# Mutating a nanobody against Falsibacillus DinB

The starting design is a nanobody modelled against a mostly helical patch of the putative damage-inducible protein DinB from Falsibacillus. All structures and mutation effects described here come from computational prediction, and none has been measured.

Target sequence, possibly a single domain: MNKEELERIRQKLLDSFITLNKGDINTKPGHEKWSISQVVLHVAGAETRFMHAAFQGLKENKKTNPADVDLSVFDDPSKKLKAPIEPPEEWKGKDELVEVLKNSREMTFEFLDKYKESDLSGISLNHHRFGEMPIWQIFELVGKHENRHIHQVEDIKKQLGL

Starting nanobody: QVQLQESGGGLVQPGGSLRLSCAASGDLLFMNAVGWYRQAPGHQRELVAVKSYAEPTKYTESVKGRFTISRDNARKMVYLQMNSLKPEDTAVYYCNAGTGPKPPTSEEDYDYWGQGTQVTVSS

Predicted structure:
Amino acid sequence: MNKEELERIRQKLLDSFITLNKGDINTKPGHEKWSISQVVLHVAGAETRFMHAAFQGLKENKKTNPADVDLSVFDDPSKKLKAPIEPPEEWKGKDELVEVLKNSREMTFEFLDKYKESDLSGISLNHHRFGEMPIWQIFELVGKHENRHIHQVEDIKKQLGL
Amino acid sequence: QVQLQESGGGLVQPGGSLRLSCAASGDLLFMNAVGWYRQAPGHQRELVAVKSYAEPTKYTESVKGRFTISRDNARKMVYLQMNSLKPEDTAVYYCNAGTGPKPPTSEEDYDYWGQGTQVTVSS
Repeated sequence: MNKEELERIRQKLLDSFITLNKGDINTKPGHEKWSISQVVLHVAGAETRFMHAAFQGLKENKKTNPADVDLSVFDDPSKKLKAPIEPPEEWKGKDELVEVLKNSREMTFEFLDKYKESDLSGISLNHHRFGEMPIWQIFELVGKHENRHIHQVEDIKKQLGL
Repeated sequence: QVQLQESGGGLVQPGGSLRLSCAASGDLLFMNAVGWYRQAPGHQRELVAVKSYAEPTKYTESVKGRFTISRDNARKMVYLQMNSLKPEDTAVYYCNAGTGPKPPTSEEDYDYWGQGTQVTVSS
């Protein structure tokens, strides 16, 4: 997963909601369901947490040479994955959502500007779901997680008749 | 451990501008949030601005449109641009940073604090 691939996925996420009005992006499709704005806030928050785990792994510099983990669970929408942190309930405007997405992505791109995959060889991080994994694989996780939530946004749009 | 040092405070007339700087001794890329707080004499320390990777930039209501927080991770700097200064902006300004994975919601969520710099707005 490289910058170009992450940018392509990000553009799909932006395209999924940017033409909707504030009411539509903040309306929940049902009780105990997330609105589009909550999904977007979760995407940005999760990217930040993924990158924080990568920073912690890099800081500890544990060269355990972990095997790649299987991330294909994110490709299957029938698999239920609970978020560790609930997104805020407060209504957000589109400009606020775009700002937070930009901020979390800048963190990721600054990391990619500073470190190459070869710089991270054999260094592990510890993920709450997948356990020990290669730090460099965190970028695949960022991309797959975001793409999964793009599908969720599209499903919310269908439920709301958008 | 990371040390934070503020500079750029001073005496300014109402309507003037100041730019506060906060130099970090360590890598800011690992700081999920950076912020500014202020404390006027006889008052509790209050939030001025917080910039985090996971939420929109927040400002206390009295400074919105006049103050801008920014960060330069390459230079290990956090800034507060203060425009249209008013006497009620007179305070000691503190830079802070947090390493937690969640956006900070209170002073206790920040791991590092500077010693503060005095801003005085008077004619």

Residues are numbered sequentially along each chain, without an antibody numbering scheme.

All three CDR loops touch the target. In CDR1, D27 forms a salt bridge with target K114, L29 lies against target F55 and E110, and F30 also meets that F55. In CDR2, Y53 rests on target T48, N103 and M107 and shares a backbone hydrogen bond with target S104. Nearby, P56 sits on target E96 and V100, and T57 hydrogen-bonds to target E99.

In CDR3, T99 makes a backbone hydrogen bond with target H52, P101 leans on the same histidine, and K102 reaches target I85 in a loop. Framework N73 adds a hydrogen bond to target E110.

Each variant is built on and compared with the template, meaning the best design so far. The starting design is the first template.

## Y53F + T99R

Y53F + T99R scores below the template. Without the hydroxyl, F53 in CDR2 keeps its contacts with target N103, S104 and M107 but leaves target T48. In CDR3, R99 gives up threonine's backbone hydrogen bond to target H52 and finds no stable partner. Either loss could contribute.

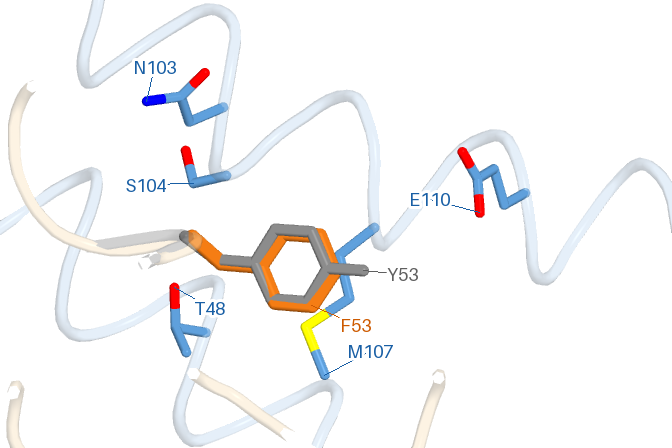
Y53F near target T48, N103, S104, M107 and E110, with the old side chain gray, the new one orange and target residues blue. The close-ups each come from a single predicted structure, whose polar contacts are dashed; the text goes by what most predictions agree on, which may be fewer bonds.

## D27L + Y53M

D27L + Y53M is predicted to be severely damaging. The variant cannot be placed reliably, so its contacts are unknown. Leucine cannot form the salt bridge D27 makes with target K114, and flexible methionine may be a poor substitute for the ring lying on target N103 and M107.

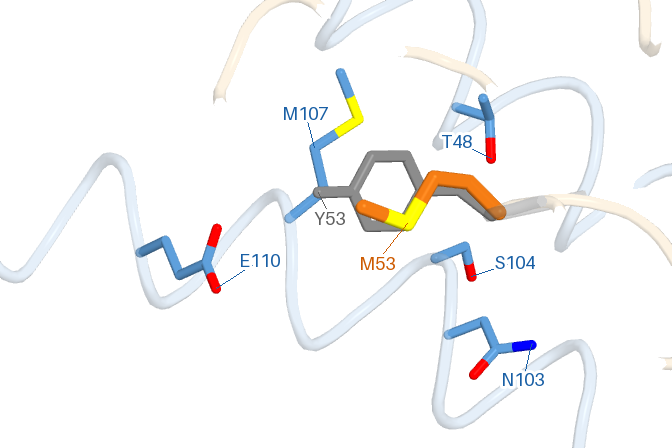
Y53M with target T48, N103, S104, M107 and E110.

## S52D + A54V

S52D + A54V is expected to be a much weaker binder, and its placement is uncertain. In the template's CDR2, S52 only grazes target N103, and A54 lightly touches target G45, T48 and V100. These small residues may leave little room for a charge or a branched side chain.

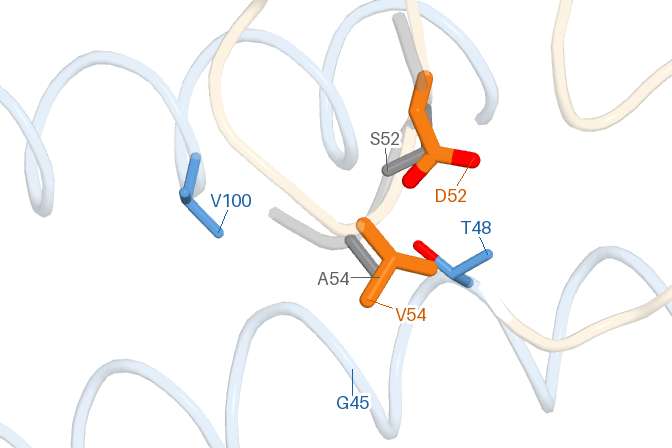
A54V and S52D beside target G45, T48 and V100.

## N32F + K102E

N32F + K102E is expected to help, and becomes the template. In CDR1, N32 only brushes target T48, H52 and M107, whereas F32 settles against all three and target F55. A broad nonpolar ring plausibly fills space that asparagine leaves open.

In CDR3, K102 rests on target I85, while E102 forms a salt bridge with target R49. Reversing the charge thus gives that arginine a complementary partner. Both changes make chemical sense, but their contributions cannot be separated.

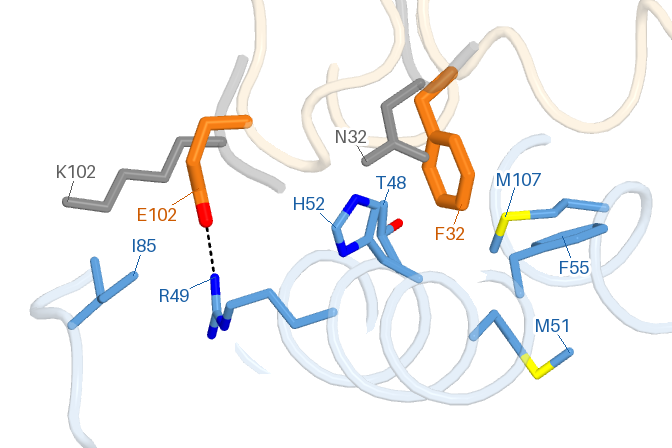
N32F and K102E among target T48, R49, M51, H52, F55, I85 and M107.

## L29I + P56L

L29I + P56L is expected to hurt. Template L29 now spans target F55, M107, E110 and F111, but isoleucine, which branches closer to the backbone, reaches only F55 and E110. L56 extends proline's contact with target E96 to E99 and V100.

Binder Y53 and E55 gain backbone hydrogen bonds to target T48 and N103, respectively, while T57 loses a hydrogen bond to target E99. The gains apparently fail to offset the losses.

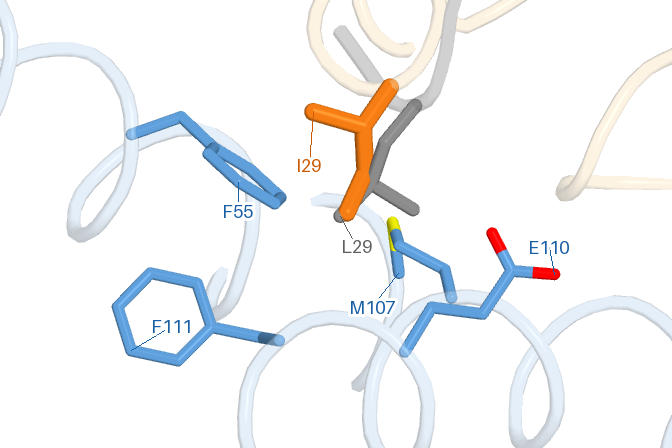
L29I against target F55, M107, E110 and F111.

## A54S + P56G

A54S + P56G scores below the template. S54 sits on target T48 just as alanine does. G56 loses proline's contact with target E96 and only skims target V100 and N103, and neighboring T57 loses its backbone hydrogen bond to target E99. Glycine may leave this stretch of CDR2 too loose.

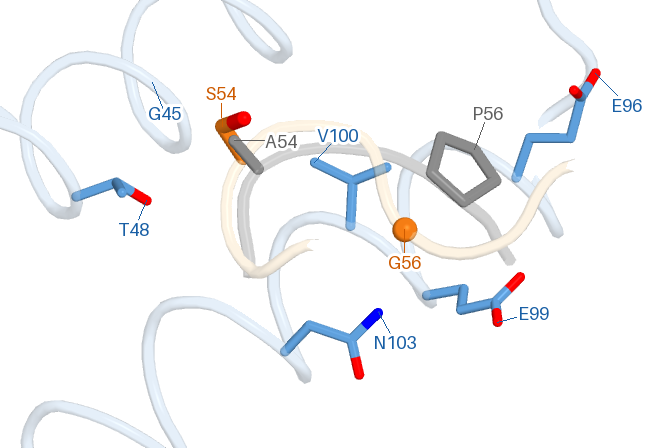
A54S and P56G near target G45, T48, E96, E99, V100 and N103.

## F32L + T99N

The F32L + T99N variant is expected to be a weaker binder. L32 retains target T48 but loses target H52, F55 and M107, while N99 preserves the backbone hydrogen bond to that histidine. Binder S52 gains a backbone hydrogen bond to target N103, but L29 leaves target F111 and P101 leaves target R49. Losing the ring's coverage seems the likelier cause.

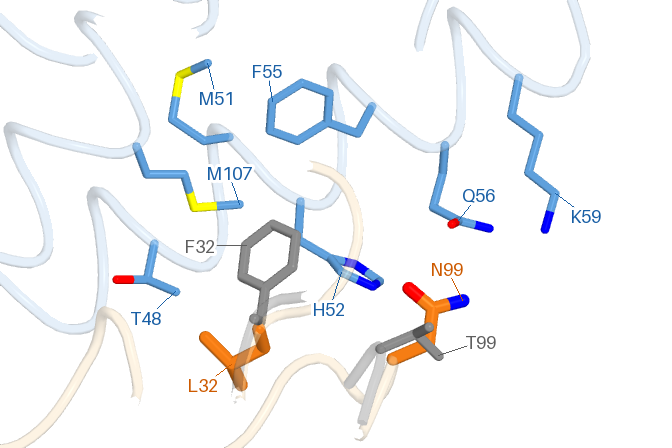
F32L and T99N with target T48, M51, H52, F55, Q56, K59 and M107.

## F30Y + T99Y

F30Y + T99Y is predicted to be damaging. Y30 keeps phenylalanine's contact with target F55. Y99 trades the backbone hydrogen bond to target H52 for packing against target H52 and Q56. Meanwhile, L29 loses target F111 and E102 loses its salt bridge to target R49, suggesting that the added bulk unsettles the loops.

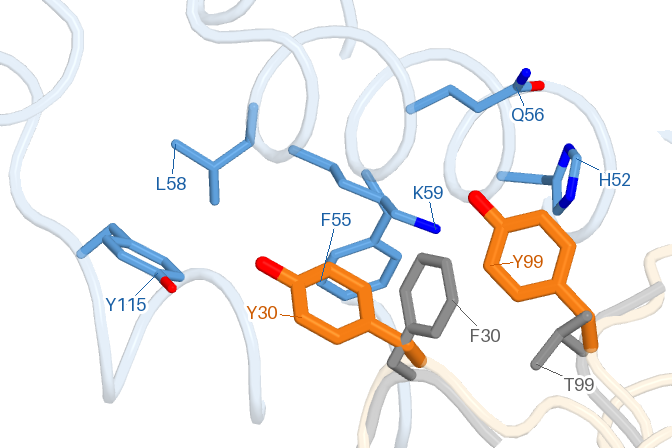
F30Y and T99Y near target H52, F55, Q56, L58, K59 and Y115.

## T57D + P101K

T57D + P101K scores far below the template. D57 keeps the backbone hydrogen bond to target E99 but replaces threonine's other hydrogen bond with a negative charge close to that glutamate. K101 holds target H52 but loses proline's contact with target R49.

The salt bridge from E102 to that arginine also goes, as does L29's contact with target F111. Charge repulsion is plausible at both mutated sites.

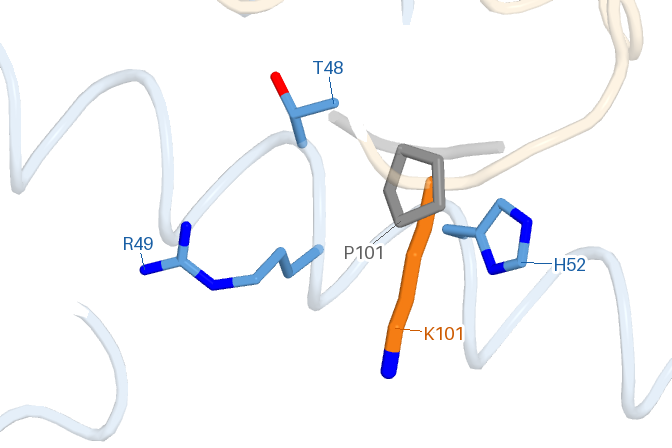
P101K beside target T48, R49 and H52.

## L29F + F30L

L29F + F30L is expected to hurt badly. F29 makes no stable contact in place of leucine's broad ones, and L30 keeps target F55 while adding target E110. CDR1 appears to rearrange: L28 meets target F55 and K59, and M31 meets target H52. In exchange, D27 loses its salt bridge to target K114, and F32 leaves target T48 and H52.

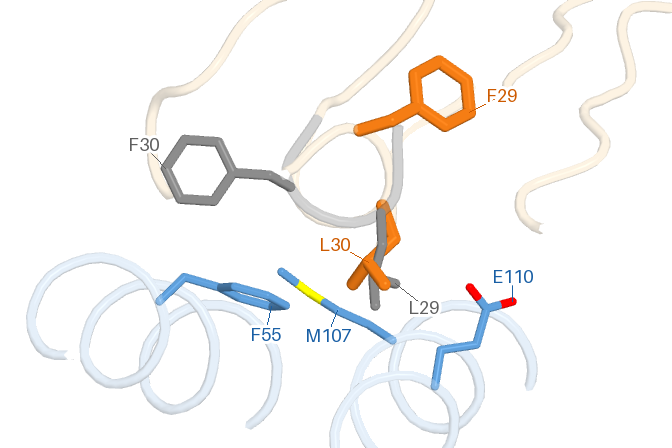
F30L and L29F with target F55, M107 and E110, the old binder laid onto the new pose.

## F32I + S52R

F32I + S52R is expected to be a weaker binder than the template. Like leucine, I32 keeps only target T48, again suggesting that an aliphatic side chain cannot cover the same surface as the ring. R52 turns serine's faint contact with target N103 into a backbone hydrogen bond, but P101 and E102 both lose hold of target R49.

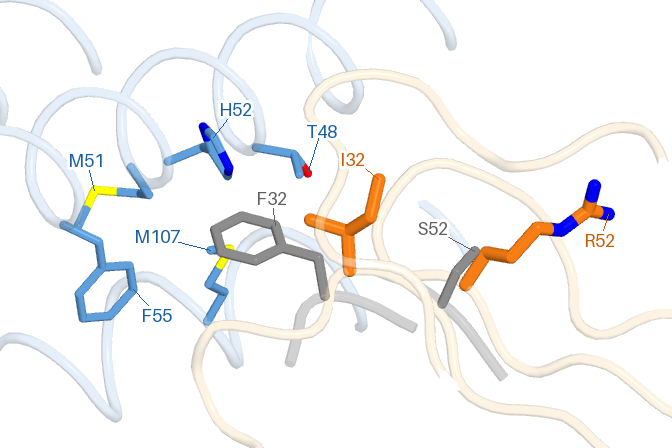
F32I and S52R near target T48, M51, H52, F55 and M107.

## L29V + T99H

L29V + T99H scores below the template. The shorter V29 keeps target E110 but loses the hydrophobic target residues F55, M107 and F111. H99 only brushes target H52, without threonine's backbone hydrogen bond. Both loops lose contact, and either could account for the decline.

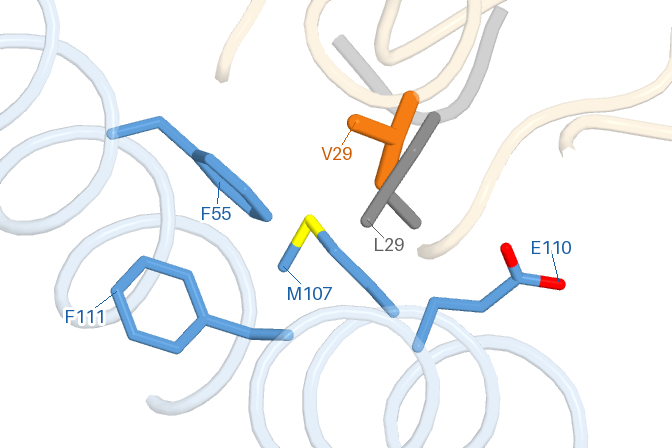
L29V facing target F55, M107, E110 and F111.

## L29F + F30V

L29F + F30V is predicted to be tolerated, scoring about level with the template, which stays in place. F29 again has no stable partner, but V30 keeps target F55 and takes over target M107 and E110. L28 gains target K59, and M31 gains target H52 and F55. Once more, D27 loses target K114, and F32 loses target T48 and H52.

This variant differs from L29F + F30L only at position 30, so valine suits the F29 background much better than leucine does, perhaps because it reaches target M107.

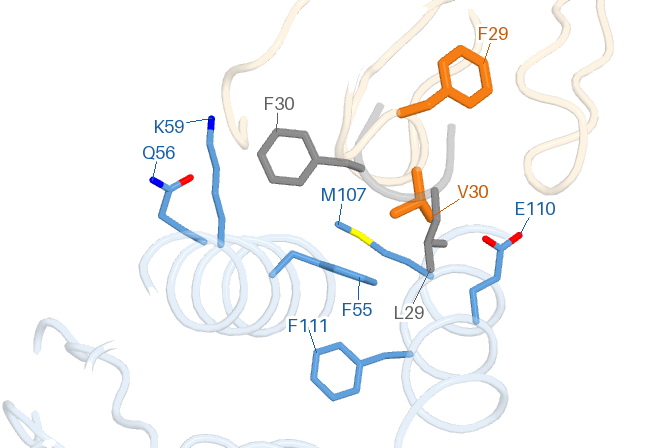
F30V and L29F with target F55, Q56, K59, M107, E110 and F111.

## E55Y + P101S

E55Y + P101S is predicted to be strongly damaging. In CDR2, Y55 stays at the fringe of target V100 and N103, as glutamate does. S101 keeps target H52 but loses target R49, and L29 slips off target F111. These modest changes do not explain so large a drop, though proline's rigidity may matter to CDR3.

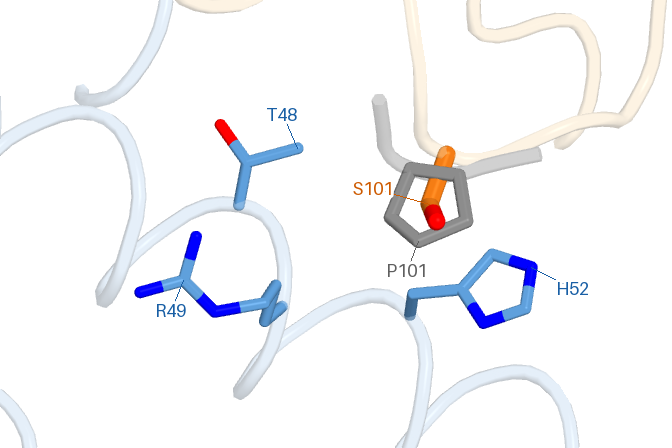
P101S next to target T48, R49 and H52.

## M31F + Y53F

M31F + Y53F is expected to hurt. Neither methionine nor phenylalanine at binder position 31 engages the target steadily. F53 widens tyrosine's packing from target M107 to include T48, N103 and S104, while L29 loses target F111. The contacts give no clear reason for the outcome.

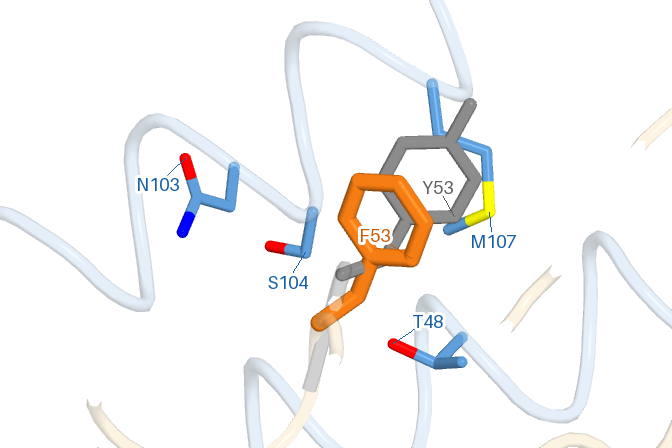
Y53F among target T48, N103, S104 and M107.

## P56A + G100D

P56A + G100D is predicted to be advantageous, and is carried forward as the template. A56 keeps proline's contact with target E96 and adds target E99, while neighboring E55 gains a backbone hydrogen bond to target N103. Alanine may let CDR2 settle more closely on the helix.

In CDR3, G100 only grazes target H52, D100 has no stable partner, and T99 loses its backbone hydrogen bond to that histidine. The visible gains lie in CDR2, but an indirect benefit from D100 remains possible.

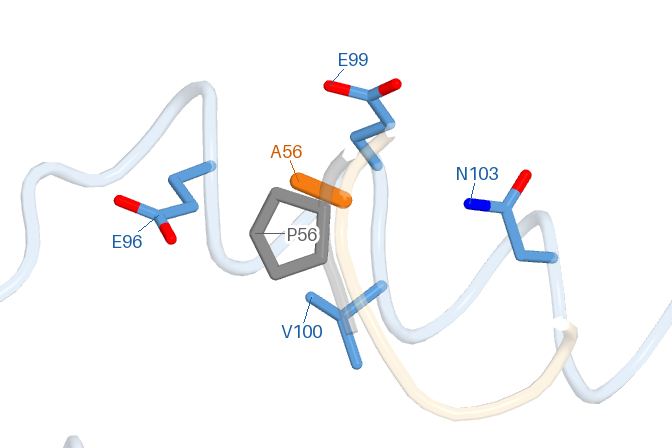
P56A beside target E96, E99, V100 and N103.

## A56K + P101V

A56K + P101V scores far below the new template and yields no reliable placement. Lysine might seem to suit target E96 and E99, but it is much longer than the alanine resting on them. Valine removes the proline ring that now lies against target T48, R49 and H52. Which mutation matters more is unclear.

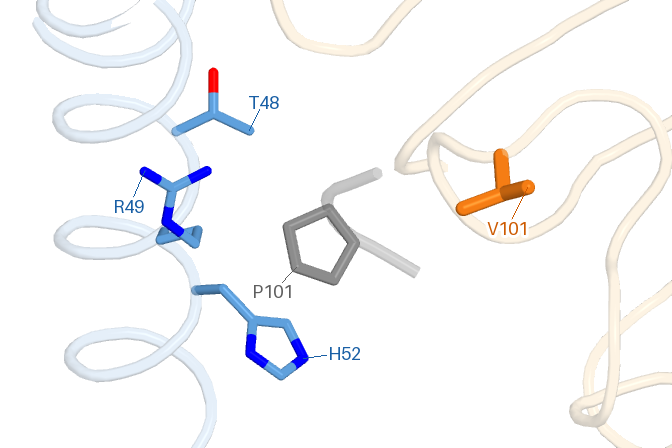
P101V with target T48, R49 and H52, the variant laid onto the earlier design's pose.

## F30P + P101S

F30P + P101S is expected to be a far weaker binder. The nanobody shifts on the target, with P30 losing target F55 and S101 keeping none of proline's contacts. F32 and A54 both leave target T48, and Y53 loses its backbone hydrogen bond with target S104. Adding a proline to one loop and removing one from another may reshape both.

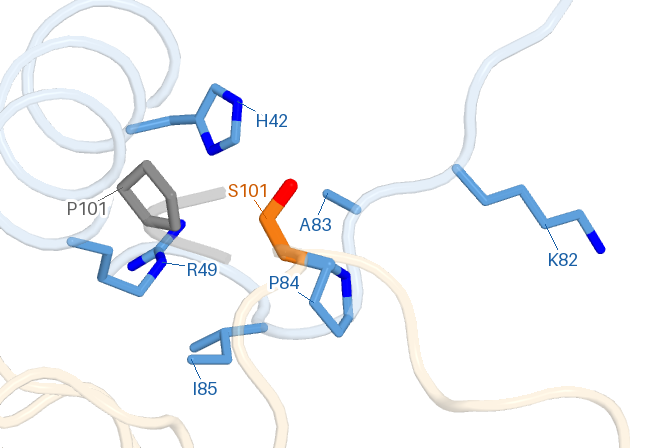
P101S with target H42, R49, K82, A83, P84 and I85, the old binder laid onto the new pose.

## The resulting design

The best design carries N32F + P56A + G100D + K102E. It scores far above the starting nanobody, and its interface is predicted with confidence.

Final sequence: QVQLQESGGGLVQPGGSLRLSCAASGDLLFMFAVGWYRQAPGHQRELVAVKSYAEATKYTESVKGRFTISRDNARKMVYLQMNSLKPEDTAVYYCNAGTDPEPPTSEEDYDYWGQGTQVTVSS

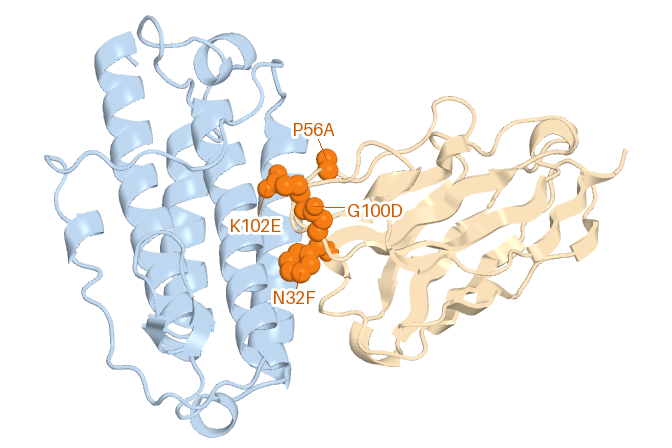
The final complex, with the target pale blue, the binder pale orange and side chains that differ from the start as orange spheres.

## What this target wants

Mutations are always paired here, so preferences at single positions are inferences. In CDR1, the predictions favor hydrophobic coverage: an aromatic F32 over target T48, H52 and M107, F30 on target F55, and L29 against target E110 and F111. F29 with V30 is a comparable alternative in the earlier template. At the edge, acidic D27 pairs with target K114, and framework N73 hydrogen-bonds to target E110.

In CDR2, they favor Y53 on target M107 with its backbone bonded to target S104, small alanines at 54 and 56, and a neutral hydrogen-bonding T57 facing target E99. In CDR3, they favor P101 against target T48, R49 and H52, followed by an acidic residue at 102 to pair with that arginine. Every variant replacing T99 scores lower, although its hydrogen bond appears dispensable.

The predictions argue against replacing binder P101, which always accompanies a large decline. They also disfavor leucine or isoleucine at binder position 32, isoleucine or valine at 29, glycine or long side chains at 56, and like charges beside target E99 or R49.